Researcher: Which surface does this minibinder cover on its target, a bacterial nuclear transport factor 2 family protein?

Target sequence: MDRREVWETYASAWKAEAVEDKRALFERALDPAAIYTDPLMQTRSWGELEGYMVQFHQQVPGGHFVTTWFHAHHDRSIARWDMRGADGGKLGEGISYGRYAPDGRLLEMTGFFETPGA

Starting binder: QILGWLFVVMQIKLKQLVKKKAAKSKDPEEALEKGQKVLKEARKFLARFQKKYANSDDIAAAYKDLLDKFSELAAKFEAI

The two are predicted to dock like this:
């Protein structure tokens, strides 16, 4: 898979509702030791990230991310994205950095977006 | 961080309402001023909310407070 395909596979895990589907996508896109970071949370395992994604859907039902711009070089990428609700309405936007392992799976995913009180 | 994603979405929605109202307003500067006052109230509430629930495990109470306040602020803004 190229960088964009790996990134989109990972991003689709945020949309997938069943935890089994999230895990199948992690196995395709993520290094087992992948570290996820955003202004709200940092996770250091697939279990932690899965739980965080479940929390996301509990608070934002049907929430998902649509990549609006993507560029990669060497072992890193930048993605711009829209956060959308179940009806496809735009709820927010942000930028994420990705770093990739030699086998092509993501090692780091770091998101940047506006938060309250920041 | 209790209910962090809901905070993010609520703030984004309130900001979007301010922009939308200003774009449709006969007096965009006045609409932005009124919208900024609602956003300031939202920031004050969130600061008090975080303090109130800093050591709480009562998720249901926190959820209710947050949703009630968001509904109040959205209604205030729609009335502008």
């Amino acid at each position: 898979m190229d960088r964009r395909e790996v990134w989109e596979t990972y991003a689709s895990a945020w949309k997938a509702e069943a935890v089994e589907d999230k895990r199948a996508l992690f196995e395709r896109a993520l290094d087992p030791a992948a570290i996820y970071t955003d202004p709200l949370m940092q996770t250091r395992s697939w279990g932690e990230l899965e739980g965080y994604m479940v929390q996301f859907h509990q608070q934002v039902p049907g929430g998902h991310f649509v990549t609006t711009w993507f560029h990669a070089h060497h072992d890193r990428s930048i993605a711009r994205w829209d956060m959308r609700g179940a009806d496809g309405g735009k709820l927010g936007e942000g930028i994420s950095y990705g770093r990739y392992a030699p086998d092509g799976r993501l090692l780091e995913m770091t998101g940047f977006f506006e938060t309250p009180g920041a | 961080q209790i209910l962090g994603w809901l905070f993010v979405v609520m703030q984004i929605k309130l900001k979007q309402l301010v922009k939308k109202k200003a774009a449709k307003s006969k007096d965009p500067e006045e609409a932005l001023e009124k919208g900024q006052k609602v956003l300031k109230e939202a920031r004050k509430f969130l600061a008090r909310f975080q303090k109130k629930y800093a050591n709480s495990d009562d998720i249901a109470a926190a959820y209710k407070d947050l949703l009630d306040k968001f509904s109040e602020l959205a209604a205030k803004f729609e009335a502008i």

Modeller: It covers a largely hydrophobic pocket and its rim. The binder's W5, in helix 1, sits among the target's W14, L40, Y52, F56, F65, M83 and F113 and hydrogen-bonds to Y52. The binder's backbone from G4 to L6 hydrogen-bonds to target Q59, while helix 2 reaches target P116. All structures and binding effects here are predictions, not measurements.

Researcher: What does Q1M+V9Q do in the first trial?

Modeller: It is computed to be unfavorable, so the start remains the running best. The binder's terminal Q1 grazes target P39 and L40, and its V9 grazes target V60 and M83. The variant cannot be placed reliably. Polar glutamine may suit those hydrophobic neighbors less than valine does, but neither mutation is isolated.

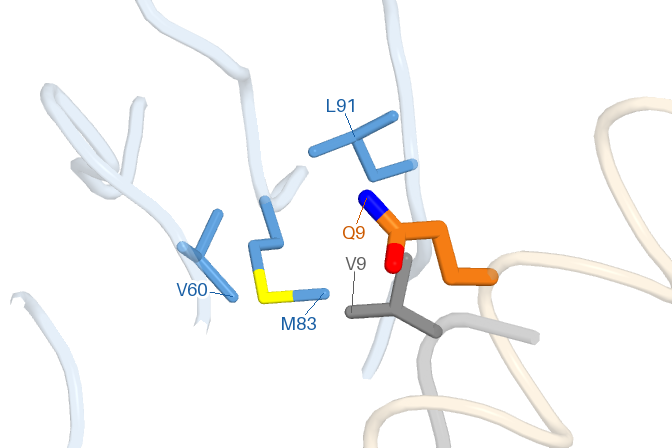
V9Q near target V60, M83 and L91, with the old side chain gray, the new one orange and target residues blue. These views use one predicted model apiece and draw its polar contacts as dashes; the discussion ignores those that don't recur across predictions.

Researcher: And Q1Y+G4V+V8M?

Modeller: The calculation disfavors this set, and it is dropped. Originally, the binder's G4 bonds to target Q59 and its V8 rests against target L40 and F113. Larger side chains might crowd this region, though the new arrangement is too uncertain to tell.

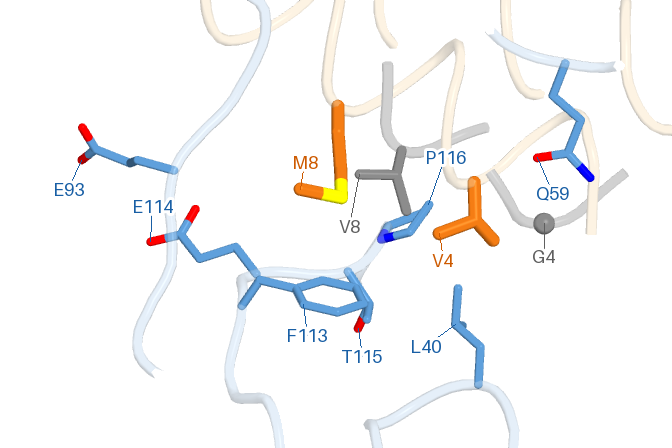
V8M and G4V with target L40, Q59, F113 and T115.

Researcher: How does Q11W, in helix 1, fare?

Modeller: It is computed to be favorable and joins the running best. Glutamine touches target P116, whereas tryptophan covers T115 too, probably because its broad ring offers that loop more nonpolar surface. The binder's R43 also gains contact with P116, while its V8 loses T115.

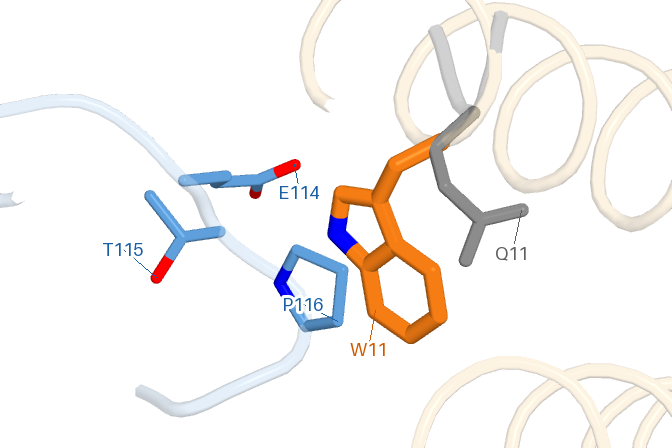
Q11W beside target E114, T115 and P116.

Researcher: What about L3V+G4V+K15W?

Modeller: That combination is strongly disfavored by the calculation and is discarded. In the running best, binder L3 and G4 engage target Q59, and binder K15 forms a salt bridge with target E114. Tryptophan removes that charge, and valine may strain the start of the helix. Without a dependable placement, the cause stays open.

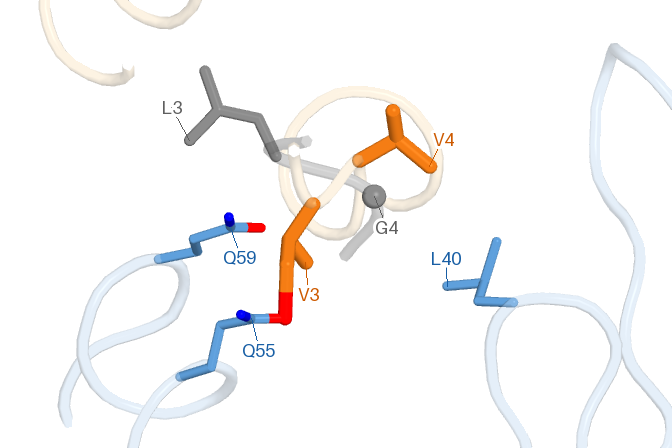
G4V and L3V near target L40, Q55 and Q59.

Researcher: In helix 2, what comes of L46W?

Modeller: The calculation favors it, and it is carried forward. Leucine reaches only target P116, while tryptophan also meets L40 and G117, plausibly bridging the two target loops. Binder Q1 now lies against target L40, and binder V8 regains target T115.

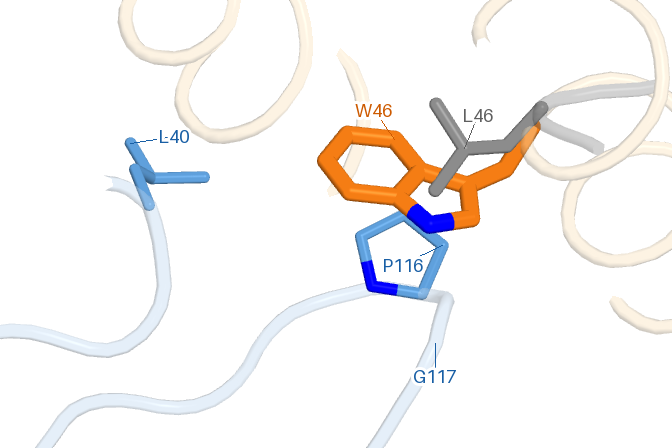
L46W with target L40, P116 and G117.

Researcher: And W46V at that same position?

Modeller: This is computed to be unfavorable, so tryptophan stays. Valine keeps target P116 but gives up L40 and G117, apparently being too short to span the gap.

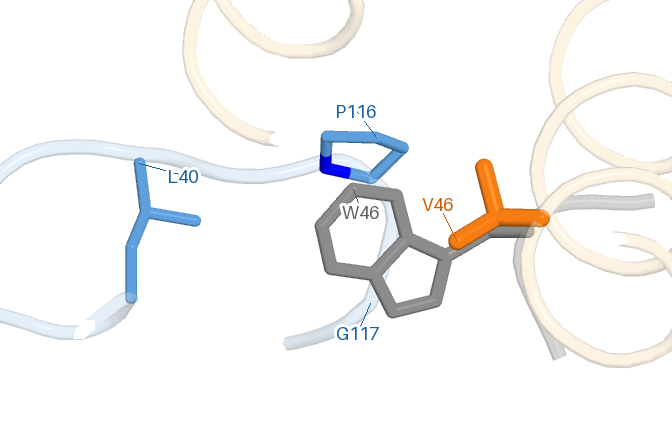
W46V with target L40, P116 and G117.

Researcher: What happens with I12Y+Y63R?

Modeller: The pair is favored by the calculation and enters the running best. In helix 1, isoleucine touches target L91, whereas tyrosine's ring extends along K90, L91 and G92. In helix 3, binder Y63 has no lasting contact, and its replacement brushes target Q58 and Q59. Binder V9 gains packing against target V60 and L91, while binder L6 and V8 lose theirs against target Q59 and T115, respectively. The new tyrosine's reach may help, but the mutations share the credit.

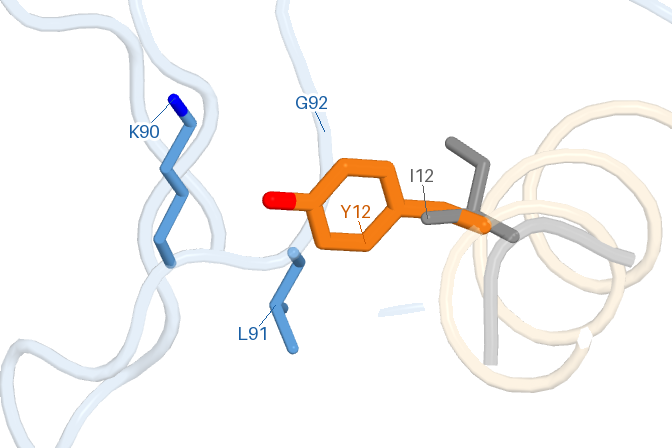
I12Y beside target K90, L91 and G92.

Researcher: How does V8G+Y12T compare?

Modeller: It is computed to be highly unfavorable and is not kept. Glycine loses valine's contacts with target L40 and F113 and may also loosen the helix. Threonine touches target L91 and hydrogen-bonds to its backbone, but lets go of K90 and G92. Binder V9 and W11 also lose target M83 and T115, respectively. The new bond seems poor compensation for so much lost packing.

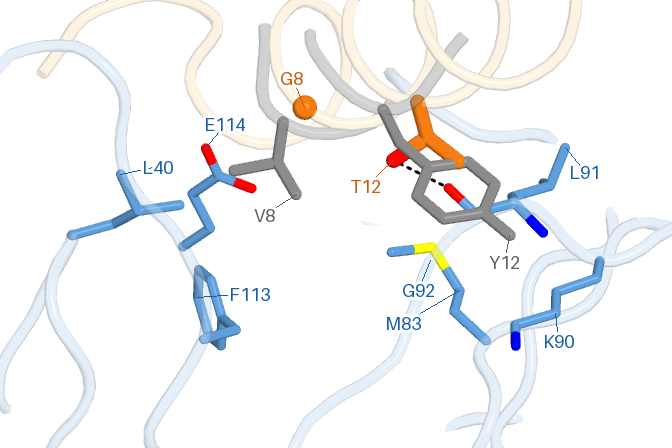
Y12T and V8G with target L40, K90, L91, G92 and F113.

Researcher: What is the result for F7I+W46V+F77V?

Modeller: Together they are computed to be favorable, and all are kept. Binder position 7 retains target P116, position 46 keeps P116 but loses L40, and position 77, in helix 3, has no steady contact either way. Binder Y12 adds target E93. These contacts hardly explain the gain, especially as W46V alone is disfavored in an earlier background.

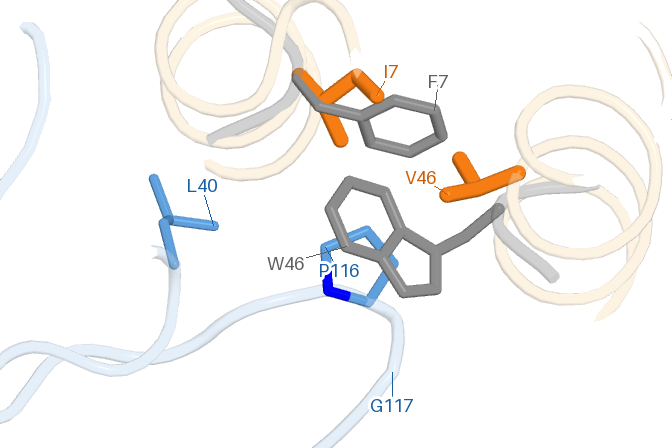
W46V and F7I near target L40, P116 and G117.

Researcher: And G4M+Y12S+R63L?

Modeller: The calculation disfavors it heavily, leaving the running best in place. Methionine preserves the backbone bond to target Q59 and adds contact with L40. However, serine trades tyrosine's packing along target K90 through E93 for a hydrogen bond to L91's backbone, and leucine loses arginine's bond to the backbone of target Q58. Losing the ring is a plausible cost, though again not an isolated one.

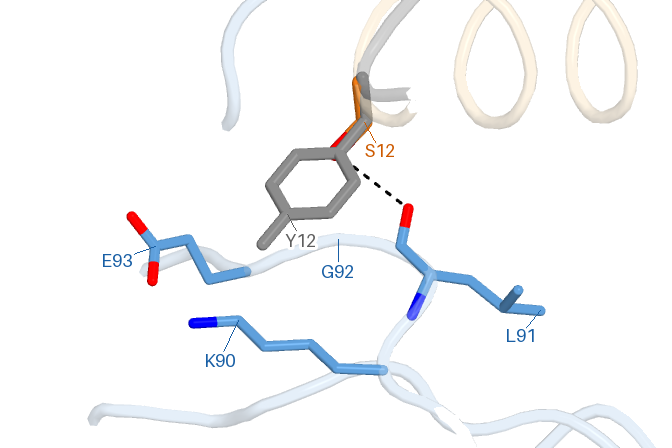
Y12S beside target K90, L91, G92 and E93.

Researcher: What does K15N do in helix 1?

Modeller: It is computed to be about neutral, so lysine stays. Asparagine loses the salt bridge to target E114, while binder W11 picks up E114 and binder V9 loses target V60. The bridge may contribute little, as is common where water competes for charges.

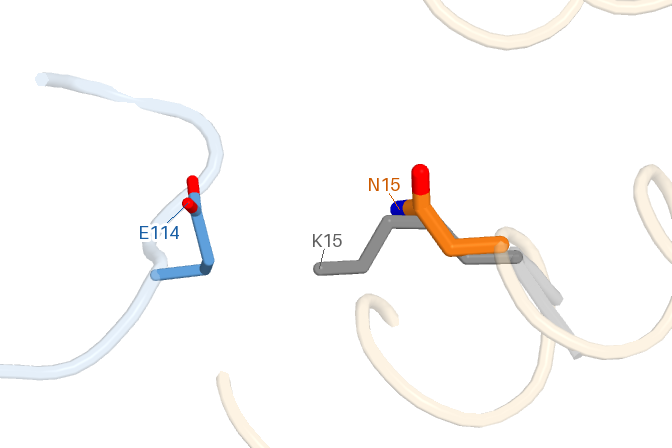
K15N with target E114.

Researcher: And K13F, in the same helix?

Modeller: The calculation shows no real preference, and it is not adopted. Lysine skims target L91 and phenylalanine settles against it, but binder V9 loses target V60 and binder Y12 loses target E93. These shifts may cancel.

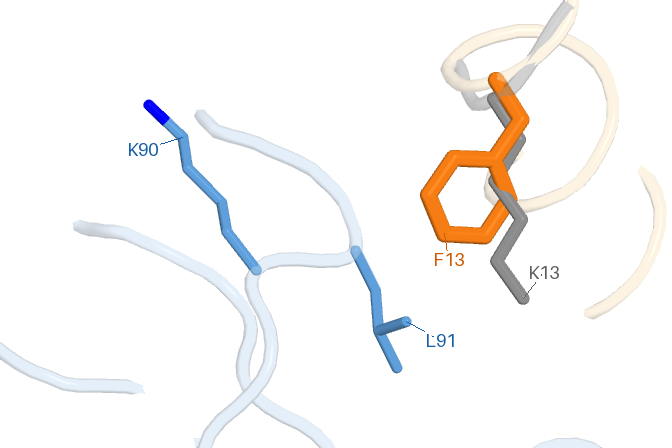
K13F near target K90 and L91.

Researcher: How about R43K, in helix 2?

Modeller: Predicted binding is essentially unchanged, and arginine remains. Both side chains lean on target P116, so either long, positively charged residue seems to serve.

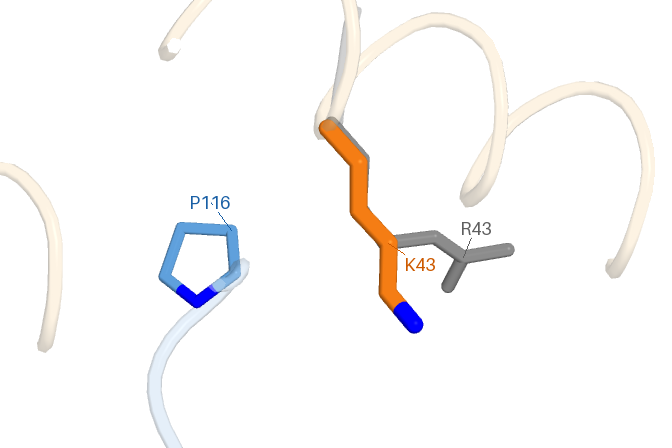
R43K beside target P116.

Researcher: What follows from Q1L+Q36E+V38T?

Modeller: This trial is computed to be neutral and is set aside. Leucine turns glutamine's glancing touch into packing against target L40, without evident benefit. Binder positions 36 and 38, in helix 2, make no persistent target contact before or after.

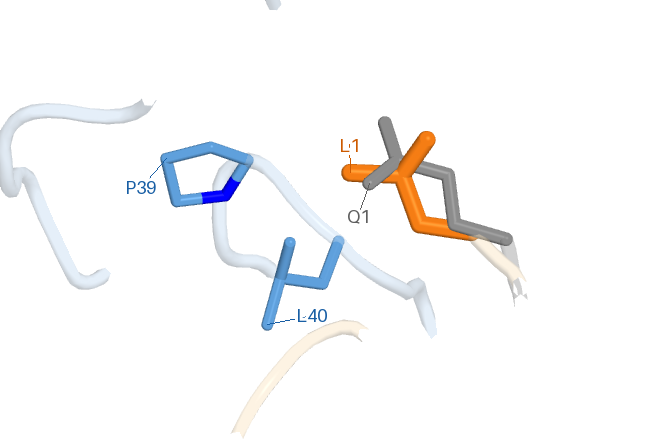
Q1L near target P39 and L40.

Researcher: And K13T+K15R?

Modeller: The pair is neither favored nor disfavored by the calculation, so both lysines stay. Threonine drops the faint contact with target L91. Arginine lies against target E114 without the salt bridge, and binder W11 also meets E114. This again suggests the bridge is dispensable.

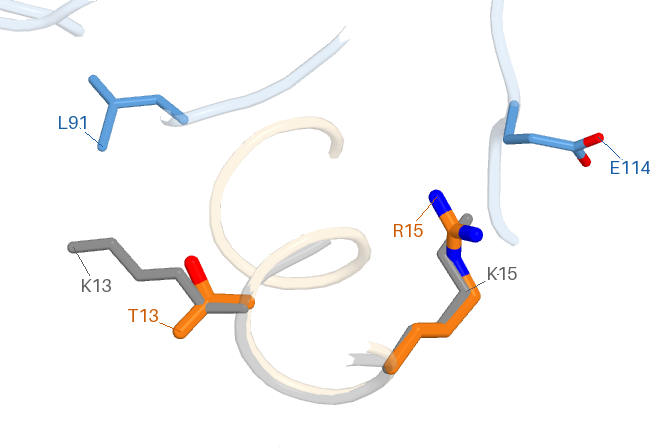
K15R and K13T with target L91 and E114.

Researcher: What does Q1K change?

Modeller: Its computed effect is negligible, and glutamine is retained. Either residue only brushes target P39 and L40, which offer the added charge no acidic partner.

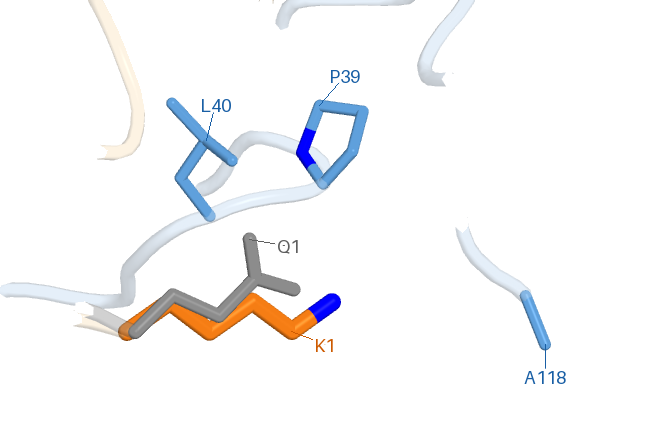
Q1K near target P39, L40 and A118.

Researcher: Which design is best overall?

Modeller: The one carrying F7I+Q11W+I12Y+L46V+Y63R+F77V. The calculation strongly favors it over the start, and its interface is confidently predicted.

Its sequence: QILGWLIVVMWYKLKQLVKKKAAKSKDPEEALEKGQKVLKEARKFVARFQKKYANSDDIAAARKDLLDKFSELAAKVEAI

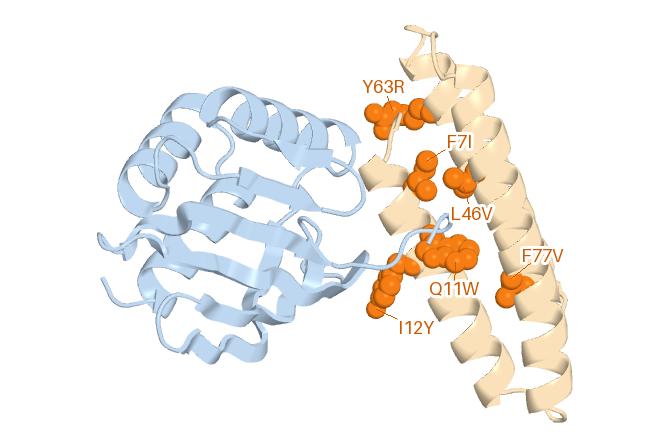
The whole final complex, with the target pale blue, the binder pale orange and side chains that differ from the start as orange spheres.

Researcher: So what does this target want from a binder?

Modeller: The predictions favor a helix that places W5 in the hydrophobic pocket and presents its neighboring backbone to target Q59, although no trial varies W5. Beside it, they favor designs with compact hydrophobic residues at binder positions 8 and 9, tryptophan at 11 against target T115 and P116, and tyrosine at 12 along target K90 through E93. Of these, only W11 is tested alone.

The favored design also surrounds target P116 with binder I7, R43 and V46, and reaches target Q58's backbone with binder R63. At binder position 46, tryptophan is favored in single comparisons, and valine only alongside F7I+F77V. Binder positions 1, 13, 15 and 43 tolerate some variation. The predictions argue against combinations that enlarge binder G4, strip the side chain from position 8, make position 9 polar, or shrink Y12 to a small polar residue.